Computational notebook: a nanobody against a bacterial cyclase domain

The target was an adenylate/guanylate cyclase domain-containing protein from a Deltaproteobacteria bacterium. The binder was a nanobody, numbered sequentially along the chain. Every structure and every binding outcome below was computed; nothing was measured.

Target sequence: MTFREAELVLFTADLAGYARATAHMPPLEVAELLEGWYRELDAVIGRRGGRVVKYMGDGCLATFPTDRCLAAAEAATQLLDHRSATGLEIRVGVRIHLGIVAEGEVEVGADRRYDVFGSAVNDLFRMGGARSVLIIEPVYHRLPEDQRGSWHKHHVPAVYAWAR

Starting binder sequence: QVQLVESGGGLAQAGGSLRLSCAASGRTSGIHVMAWFRQPPGKEREFVAAGSWVLGSTYYADSVKGRFTISRDNAKNTVYLQMNSLKPEDTAVYYCAASRGILPTPGVTYDYWGQGTQVTVSS

Co-folded model of the target and the binder:
Amino acid sequence: MTFREAELVLFTADLAGYARATAHMPPLEVAELLEGWYRELDAVIGRRGGRVVKYMGDGCLATFPTDRCLAAAEAATQLLDHRSATGLEIRVGVRIHLGIVAEGEVEVGADRRYDVFGSAVNDLFRMGGARSVLIIEPVYHRLPEDQRGSWHKHHVPAVYAWAR
Amino acid sequence: QVQLVESGGGLAQAGGSLRLSCAASGRTSGIHVMAWFRQPPGKEREFVAAGSWVLGSTYYADSVKGRFTISRDNAKNTVYLQMNSLKPEDTAVYYCAASRGILPTPGVTYDYWGQGTQVTVSS
């Protein structure tokens, strides 16, 4: 069998305001920007035991083992560890979910790529718009108790938002 | 393909000010983050400040917050470090760095580096 079921922490990051910020950029500049961003995502996620599944436009889909919920949350907050200097800006948004997926190597011709599938991936993307970090309640409850004070209940049921 | 040239270093007295400049030239279209690092005598290089004009945000090391300000000109080719309330501990070689990424933080890869400029703060 090419695929197996696993429970994984599901992680997505993106850039709110990306389309507006890049509307007048030459395509080569957009490619350079995204390549740089993707390398940063890979490094931040990878050093914490995460795996980038794929890059998509202004962001990525990644997974962490279920015993790495704190690491996933820390990857997310590191991506936002900076201060707005002026006016309107692009904002990093992160959403973190937990669920059962099918995972494995997708083989199409000579191309082999790891991927994940299932309704939990869709649920990740439906967690609402993230202007900071959103985590699903099961992820919140897997954080150490002394870390939970940095998260507050979001108006979307079963979702918590990073206070800052 | 990107060259960074620092200027504005020199000698200052404690409590004084200096303004460092870093001019970027070459293929700068892929540069969205510029930063300052410093290497004090006998110590490892350390992060000072960075700015991202993609995110419109900055990051400062705790040791310089409130005293140093990073800024850039409208042409996006020059970044400045305004250093106020200087202390002898600020004595270091200051390096300009640039990243092809978007995050203005110490924990990311900086792809291009200047040769550095000496700042000396006497007591």

In the starting model, all three binding loops met the target. In CDR1, Ser29 hydrogen-bonded to target Glu32 and His32 packed on Leu33. In CDR2, Val54 also packed on Leu33, while Leu55 lay against His82, Ile90 and Val92. Gly56 and Thr58 paired backbone to backbone with Ala85 and Arg83, Ser57 hydrogen-bonded to His82, and Tyr59 packed on Asp81. In CDR3, Ile102 and Leu103 sat against a helical patch around Trp37, Pro104 packed on His82, Val108 packed on Glu40, and the backbone of Gly107 hydrogen-bonded to Arg47. Arg100 formed a salt bridge with Glu35 but also lay near the like-charged Arg39, as framework Lys65 did near Arg83. This design was the first running best.

Trial 1. The substitution was Leu103His in CDR3. Leu103 packed on target Trp37, Glu40 and Leu79, and its backbone hydrogen-bonded to Glu40. Leu103His was predicted to be strongly unfavorable for binding, and the running best stood. The model gave no reliable placement for His103, so its contacts could not be read. Histidine is more polar than leucine, which probably suits Trp37 and Leu79 less well.

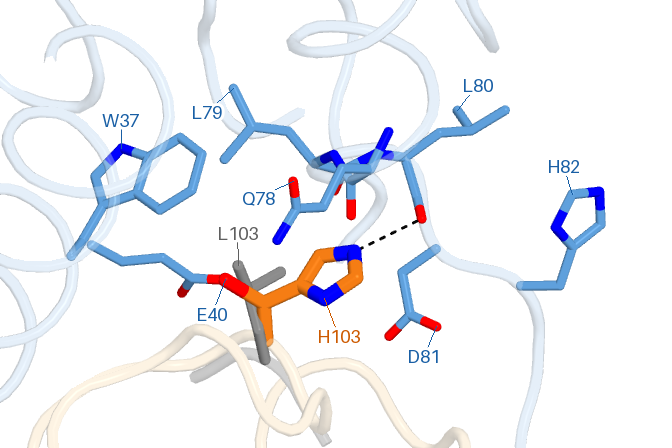
Close-up of Leu103His near target Trp37, Glu40 and Leu79, with the old side chain gray, the new one orange and the target's residues blue. These views use one predicted model apiece and draw its polar contacts as dashes; the text goes by what most predictions agree on, which may be fewer bonds.

Trial 2. Two CDR3 substitutions were made together, Gly101Thr and Leu103Met. Gly101 only grazed target Gly36 and Glu40; Leu103 held the contacts described above. Versus the running best, the pair was predicted to bind far worse, and neither change was kept. No trustworthy pose emerged. Methionine is also nonpolar, so polarity alone would not account for the loss, and the trial could not say which substitution was responsible.

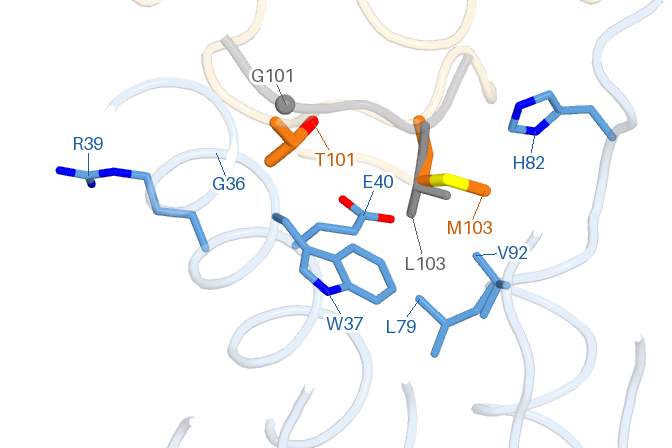
Close-up of Gly101Thr and Leu103Met near target Gly36, Trp37, Glu40 and Leu79.

Trial 3. The substitution was Pro104Leu in CDR3, where Pro104 packed on target His82. Introduced into this binder, Pro104Leu was a large predicted setback for binding, and proline was retained. The position of Leu104 could not be modelled with confidence. Both residues are nonpolar, so the loss may instead reflect proline's rigidity, which leucine lacks.

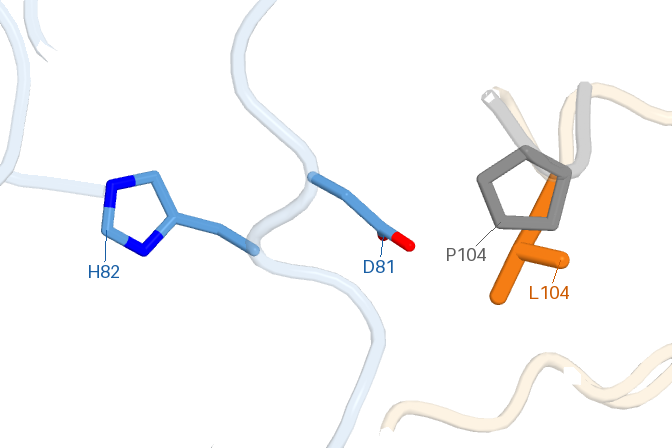
Close-up of Pro104Leu near target Asp81 and His82.

Trial 4. The substitution was Leu55Val in CDR2. Leu55 packed on target His82, Ile90 and Val92. The binder with Leu55Val was predicted to underperform the running best by a wide margin, so leucine stayed. The new contacts were too uncertain to describe. Valine is nonpolar but smaller, and it probably filled this site less well.

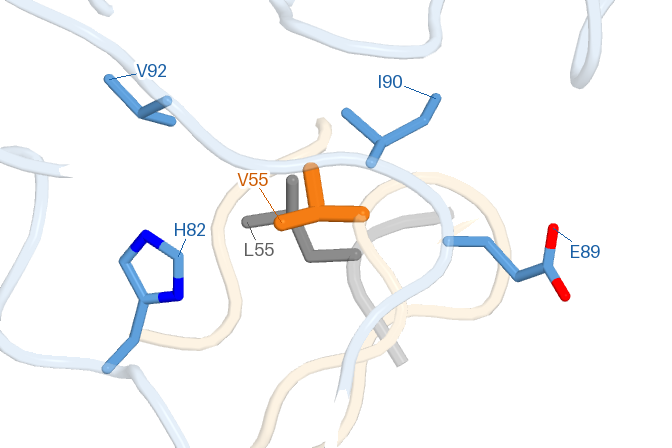
Close-up of Leu55Val near target His82, Ile90 and Val92.

Trial 5. The substitution was Ile102Leu in CDR3. Ile102 packed on target Leu15 and Trp37, with its backbone hydrogen-bonded to Glu40. Target engagement with Ile102Leu was predicted to be reduced relative to the running best, and isoleucine was kept. Leu102 preserved all of those contacts and added packing on Leu33, so the contacts did not explain the loss. The two side chains are equal in size but branch differently, and isoleucine's shape may fit better.

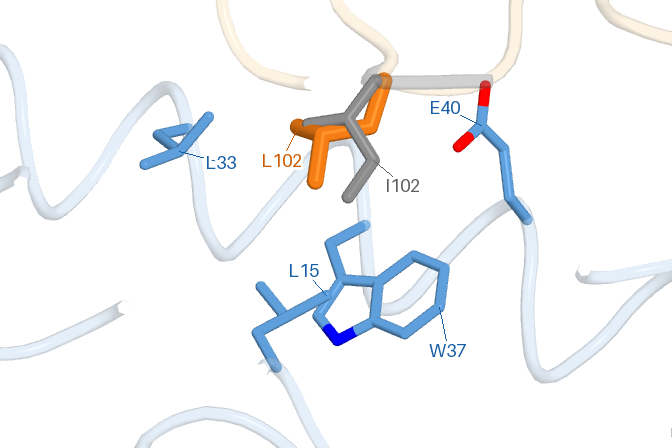
Close-up of Ile102Leu near target Leu15, Leu33, Trp37 and Glu40.

Trial 6. Two CDR3 substitutions were made together, Ser99Ala and Arg100Tyr. Ser99 made only slight contact with target Glu40, while Arg100 formed the salt bridge with Glu35 and sat near Arg39. By prediction, the binder with both changes was likely much looser than the running best, which remained in place. No dependable pose was available. Losing arginine's positive charge beside Glu35 may have contributed, but the two effects could not be separated.

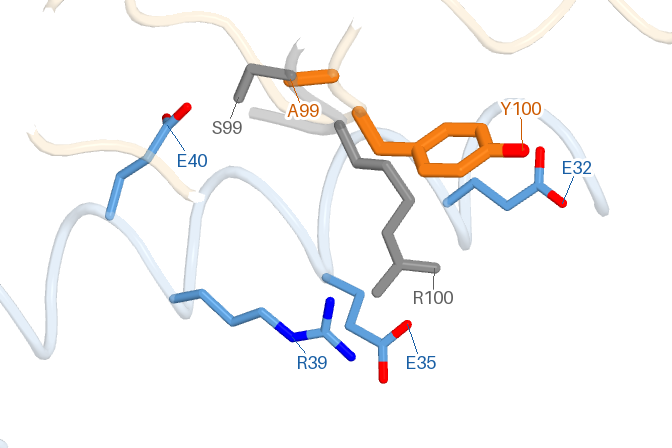
Close-up of Ser99Ala and Arg100Tyr near target Glu35, Arg39 and Glu40.

Trial 7. The substitution was Thr58Val in CDR2, where Thr58 paired backbone to backbone with target Arg83. Thr58Val was predicted to be favorable for binding and was carried forward into the new running best. Val58 kept the backbone pairing and packed on Arg83 and Ala85. Gly56 gained a backbone pairing with Thr86, while Val108 lost its packing on Glu40. Valine's less polar side chain may suit Ala85 better.

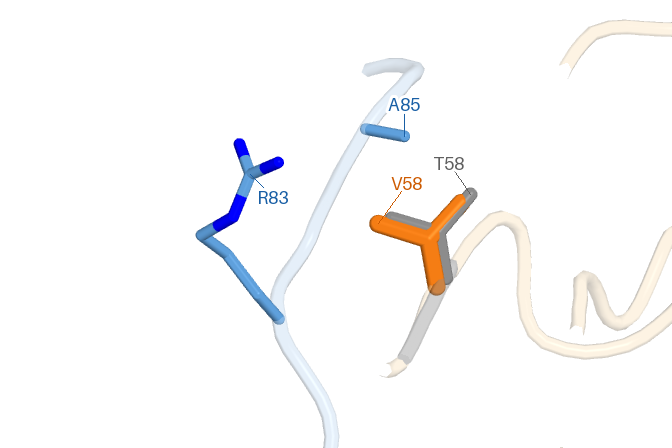
Close-up of Thr58Val near target Arg83 and Ala85.

Trial 8. Ile102Leu was tried again, now beside Val58. Ile102 still packed on target Leu15 and Trp37, with its backbone bonded to Glu40. Versus the running best, Ile102Leu was predicted to bind worse, and isoleucine stayed. Leu102 again added Leu33 to its contacts, and Val54 gained packing on Ile90, but Leu55 lost His82. As before, a difference in side-chain shape is the likeliest simple reason.

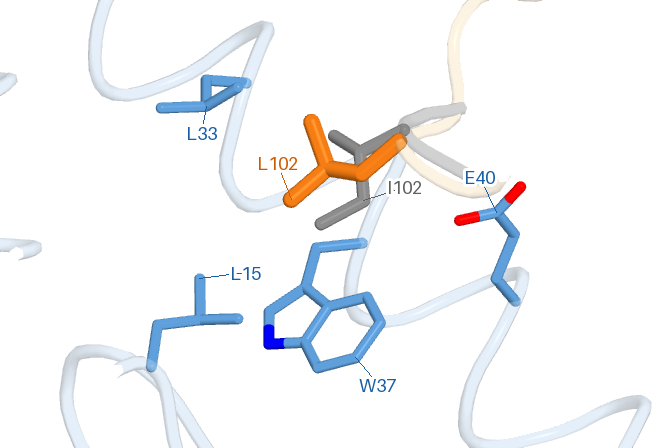
Close-up of Ile102Leu in the design carrying Val58, near target Leu15, Leu33, Trp37 and Glu40.

Trial 9. Two substitutions were made together, His32Phe in CDR1 and Thr105Ile in CDR3. His32 packed on target Leu33, and Thr105 scarcely met Asp81. Introduced into this binder, the pair was a predicted improvement for binding, and both were carried forward. Phe32 packed on Glu29 and Leu33, and Ile105 on Gln78 and His82. Ile102 also gained Leu33, while Leu55 lost His82. Added nonpolar surface probably helped, though the share owed to each substitution is unknown.

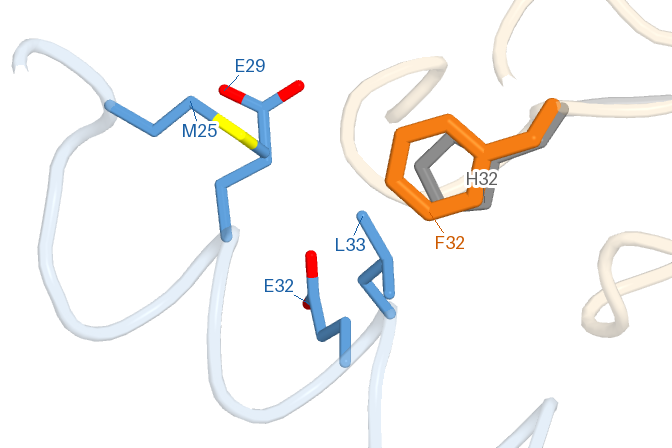
Close-up of His32Phe near target Glu29, Glu32 and Leu33.

Trial 10. The substitution was Gly56Leu in CDR2. Gly56 paired backbone to backbone with target Ala85 and Thr86. The binder with Gly56Leu was predicted to underperform the running best, so glycine was retained. Leu56 packed on Glu89 and kept the pairing with Ala85, but not with Thr86, and Val58 lost its packing on Ala85. The larger side chain may have disturbed this closely packed stretch.

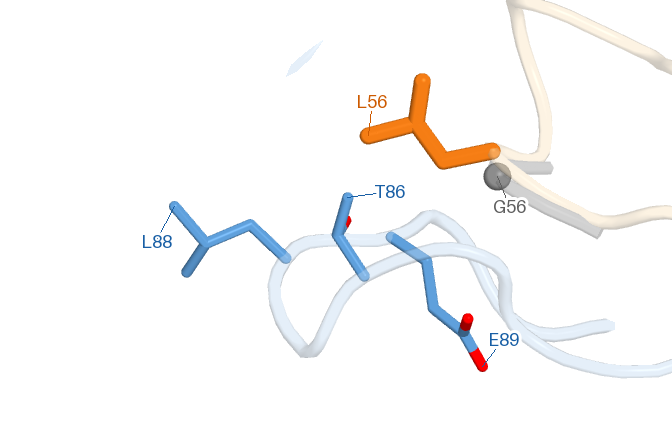
Close-up of Gly56Leu near target Thr86, Leu88 and Glu89.

Trial 11. The substitution was Ser99Asn in CDR3, where Ser99 touched target Glu40 only lightly. Target engagement with Ser99Asn was predicted to be reduced relative to the running best, and serine stayed. Asn99 met Glu40 just as lightly, and Ser29 even gained a hydrogen bond to Glu32. These contacts did not explain the loss.

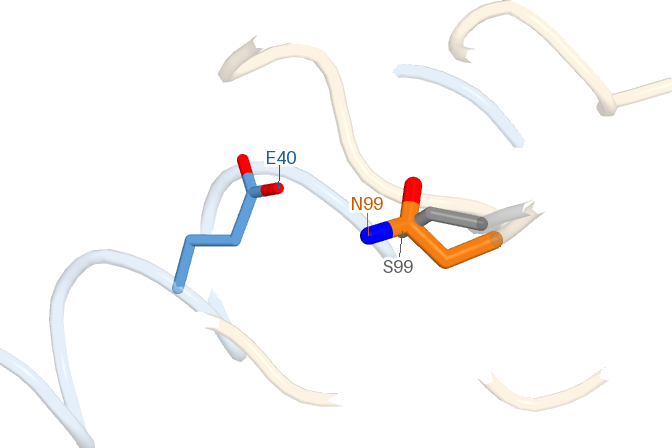
Close-up of Ser99Asn near target Glu40.

Trial 12. The substitution was Val58Thr, restoring the original CDR2 residue. Val58 paired with the backbone of target Arg83 and packed on Ala85. By prediction, the binder with Val58Thr was likely on par with the running best, and valine was kept. Thr58 retained both contacts, consistent with the two side chains being similar in size. In this background, valine showed no clear advantage.

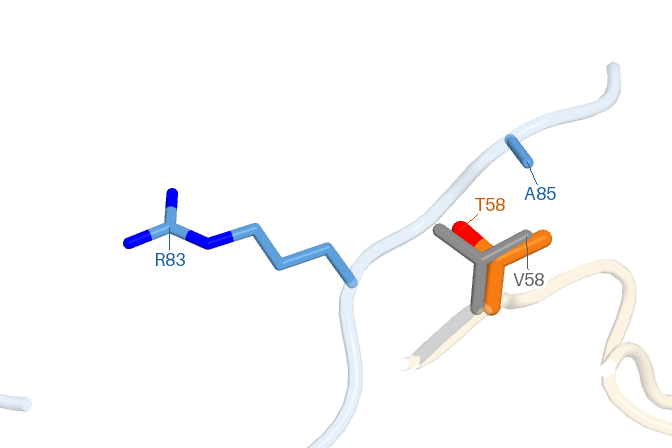
Close-up of Val58Thr near target Arg83 and Ala85.

Trial 13. The substitution was Tyr59Ser in CDR2, where Tyr59 packed on target Asp81 and His82. Tyr59Ser was predicted to be favorable for binding and was carried forward. Ser59 still packed on His82 but no longer on Asp81. Ile105 now packed on Asp81, and Phe32 on Glu32. The smaller serine may have left room for Ile105 to settle there.

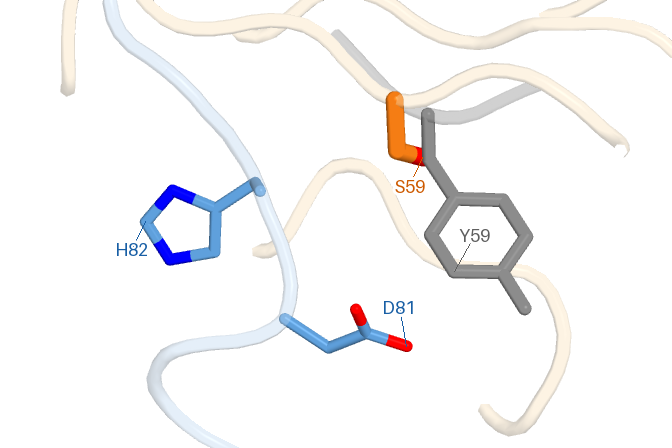
Close-up of Tyr59Ser near target Asp81 and His82.

Trial 14. The substitution was Ser29Met in CDR1, where Ser29 made marginal contact with target Glu32. Versus the running best, Ser29Met was predicted to bind equally well, so serine was left in place. Met29 lightly touched Leu28 and Glu32, and Arg100 gained a salt bridge with Glu32. The side chain's slight contact may be why its identity mattered little.

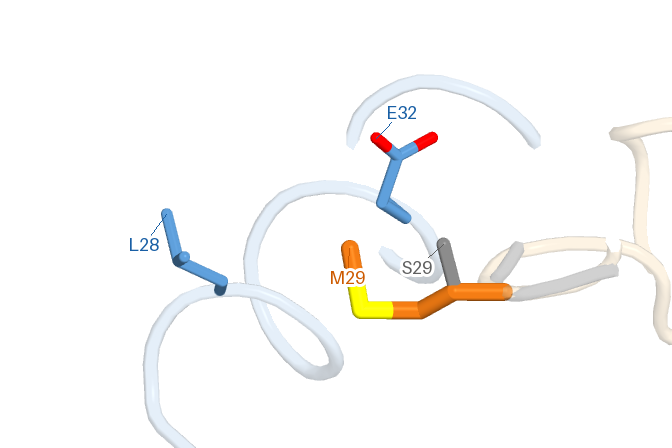
Close-up of Ser29Met near target Leu28 and Glu32.

Trial 15. The substitution was Ser57His in CDR2. Ser57 hydrogen-bonded to target His82 and packed on His82 and Arg83. Introduced into this binder, Ser57His was a large predicted setback for binding, and serine stayed. His57 kept those contacts, packed on Ser84 and hydrogen-bonded to the backbone of Ile90. The added contacts did not explain the loss; crowding by the larger side chain is one possibility.

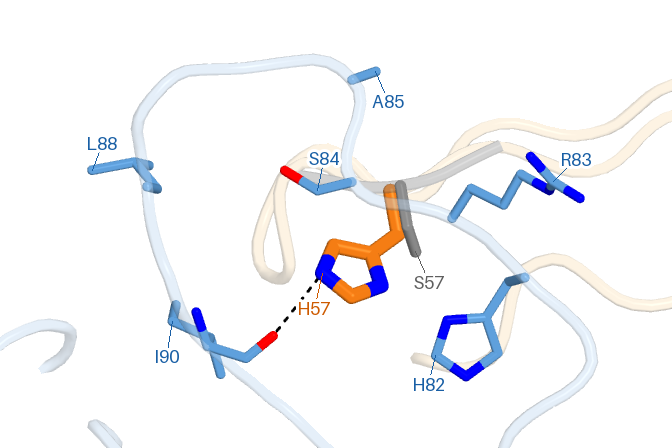
Close-up of Ser57His near target His82, Arg83, Ser84 and Ile90.

Trial 16. Two substitutions were made together, Val54Met in CDR2 and Leu103Asp in CDR3. Val54 packed on target Leu33; Leu103 packed on Trp37, Glu40 and Leu79, with its backbone bonded to Glu40. The binder with both changes was predicted to underperform the running best by a wide margin, and neither was kept. No firm pose was obtained. Aspartate would place negative charge near Glu40, a likely handicap, although the part played by Met54 was not isolated.

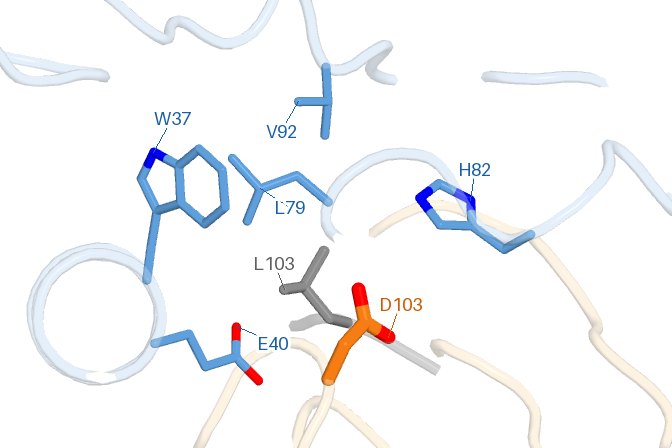
Close-up of Leu103Asp, laid onto the earlier design's pose, near target Trp37, Glu40 and Leu79.

Trial 17. Val58Thr was tried again, now beside Ser59. Val58 still paired with the backbone of target Arg83 and packed on Ala85. Target engagement with Val58Thr was predicted to be comparable to the running best, and valine was retained. Thr58 kept the backbone pairing but lost the packing on Ala85. That packing therefore seemed to add little here.

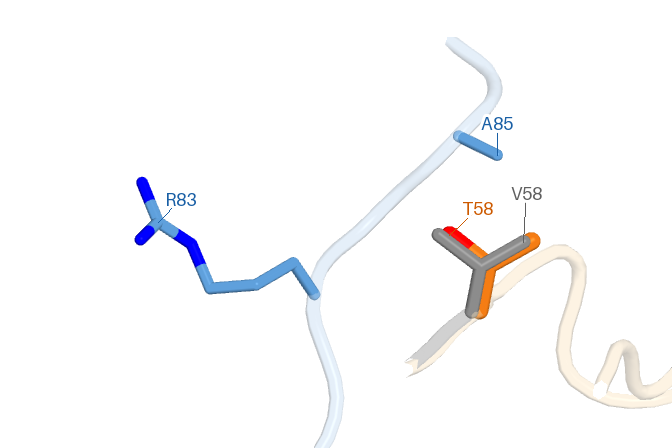
Close-up of Val58Thr in the design carrying Ser59, near target Arg83 and Ala85.

The overall best was the design from trial 13, carrying His32Phe, Thr58Val, Tyr59Ser and Thr105Ile. It was predicted to bind far better than the starting design.

Final binder sequence: QVQLVESGGGLAQAGGSLRLSCAASGRTSGIFVMAWFRQPPGKEREFVAAGSWVLGSVSYADSVKGRFTISRDNAKNTVYLQMNSLKPEDTAVYYCAASRGILPIPGVTYDYWGQGTQVTVSS

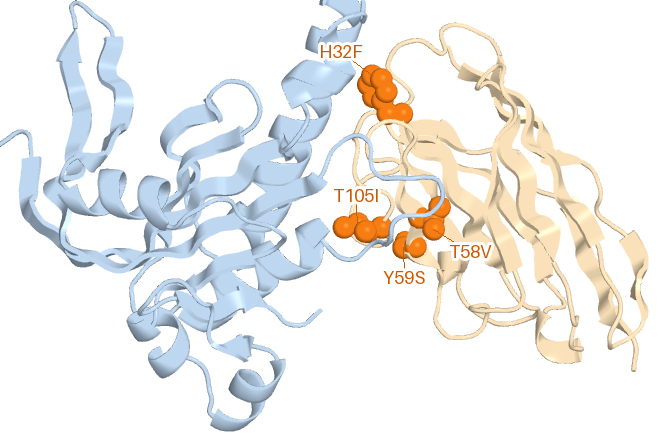
The whole final complex, with the target pale blue, the binder pale orange and the side chains that differ from the start shown as orange spheres.

What this target wants from a binder, as far as the predictions go, is a nonpolar CDR3 core supported by a compact CDR2. They favor isoleucine at 102, against target Leu15, Leu33 and Trp37, and leucine at 103, against Trp37 and Leu79. Leucine at 102 lost in both backgrounds. At 103, histidine failed alone, while methionine and aspartate failed only in company. Proline at 104 and leucine at 55 also look worth keeping.

Around target His82 and Ala85, the predictions favor glycine at 56, serine at 57 and serine rather than tyrosine at 59. Bulk was costly at all three. At 58, valine helped early, but threonine later did as well, so either appears acceptable while the backbone pairing with Arg83 remains.

Phenylalanine at 32 and isoleucine at 105 are favored as a pair, with their separate worth unknown. Position 29 tolerated methionine. Serine at 99 was preferred to asparagine for no visible reason, and arginine at 100 is a cautious choice near acidic Glu35 and Glu32, since its replacement was never tested alone. The predictions advise against polar side chains in the Trp37 patch, extra bulk along CDR2, and judging a substitution by its added contacts alone.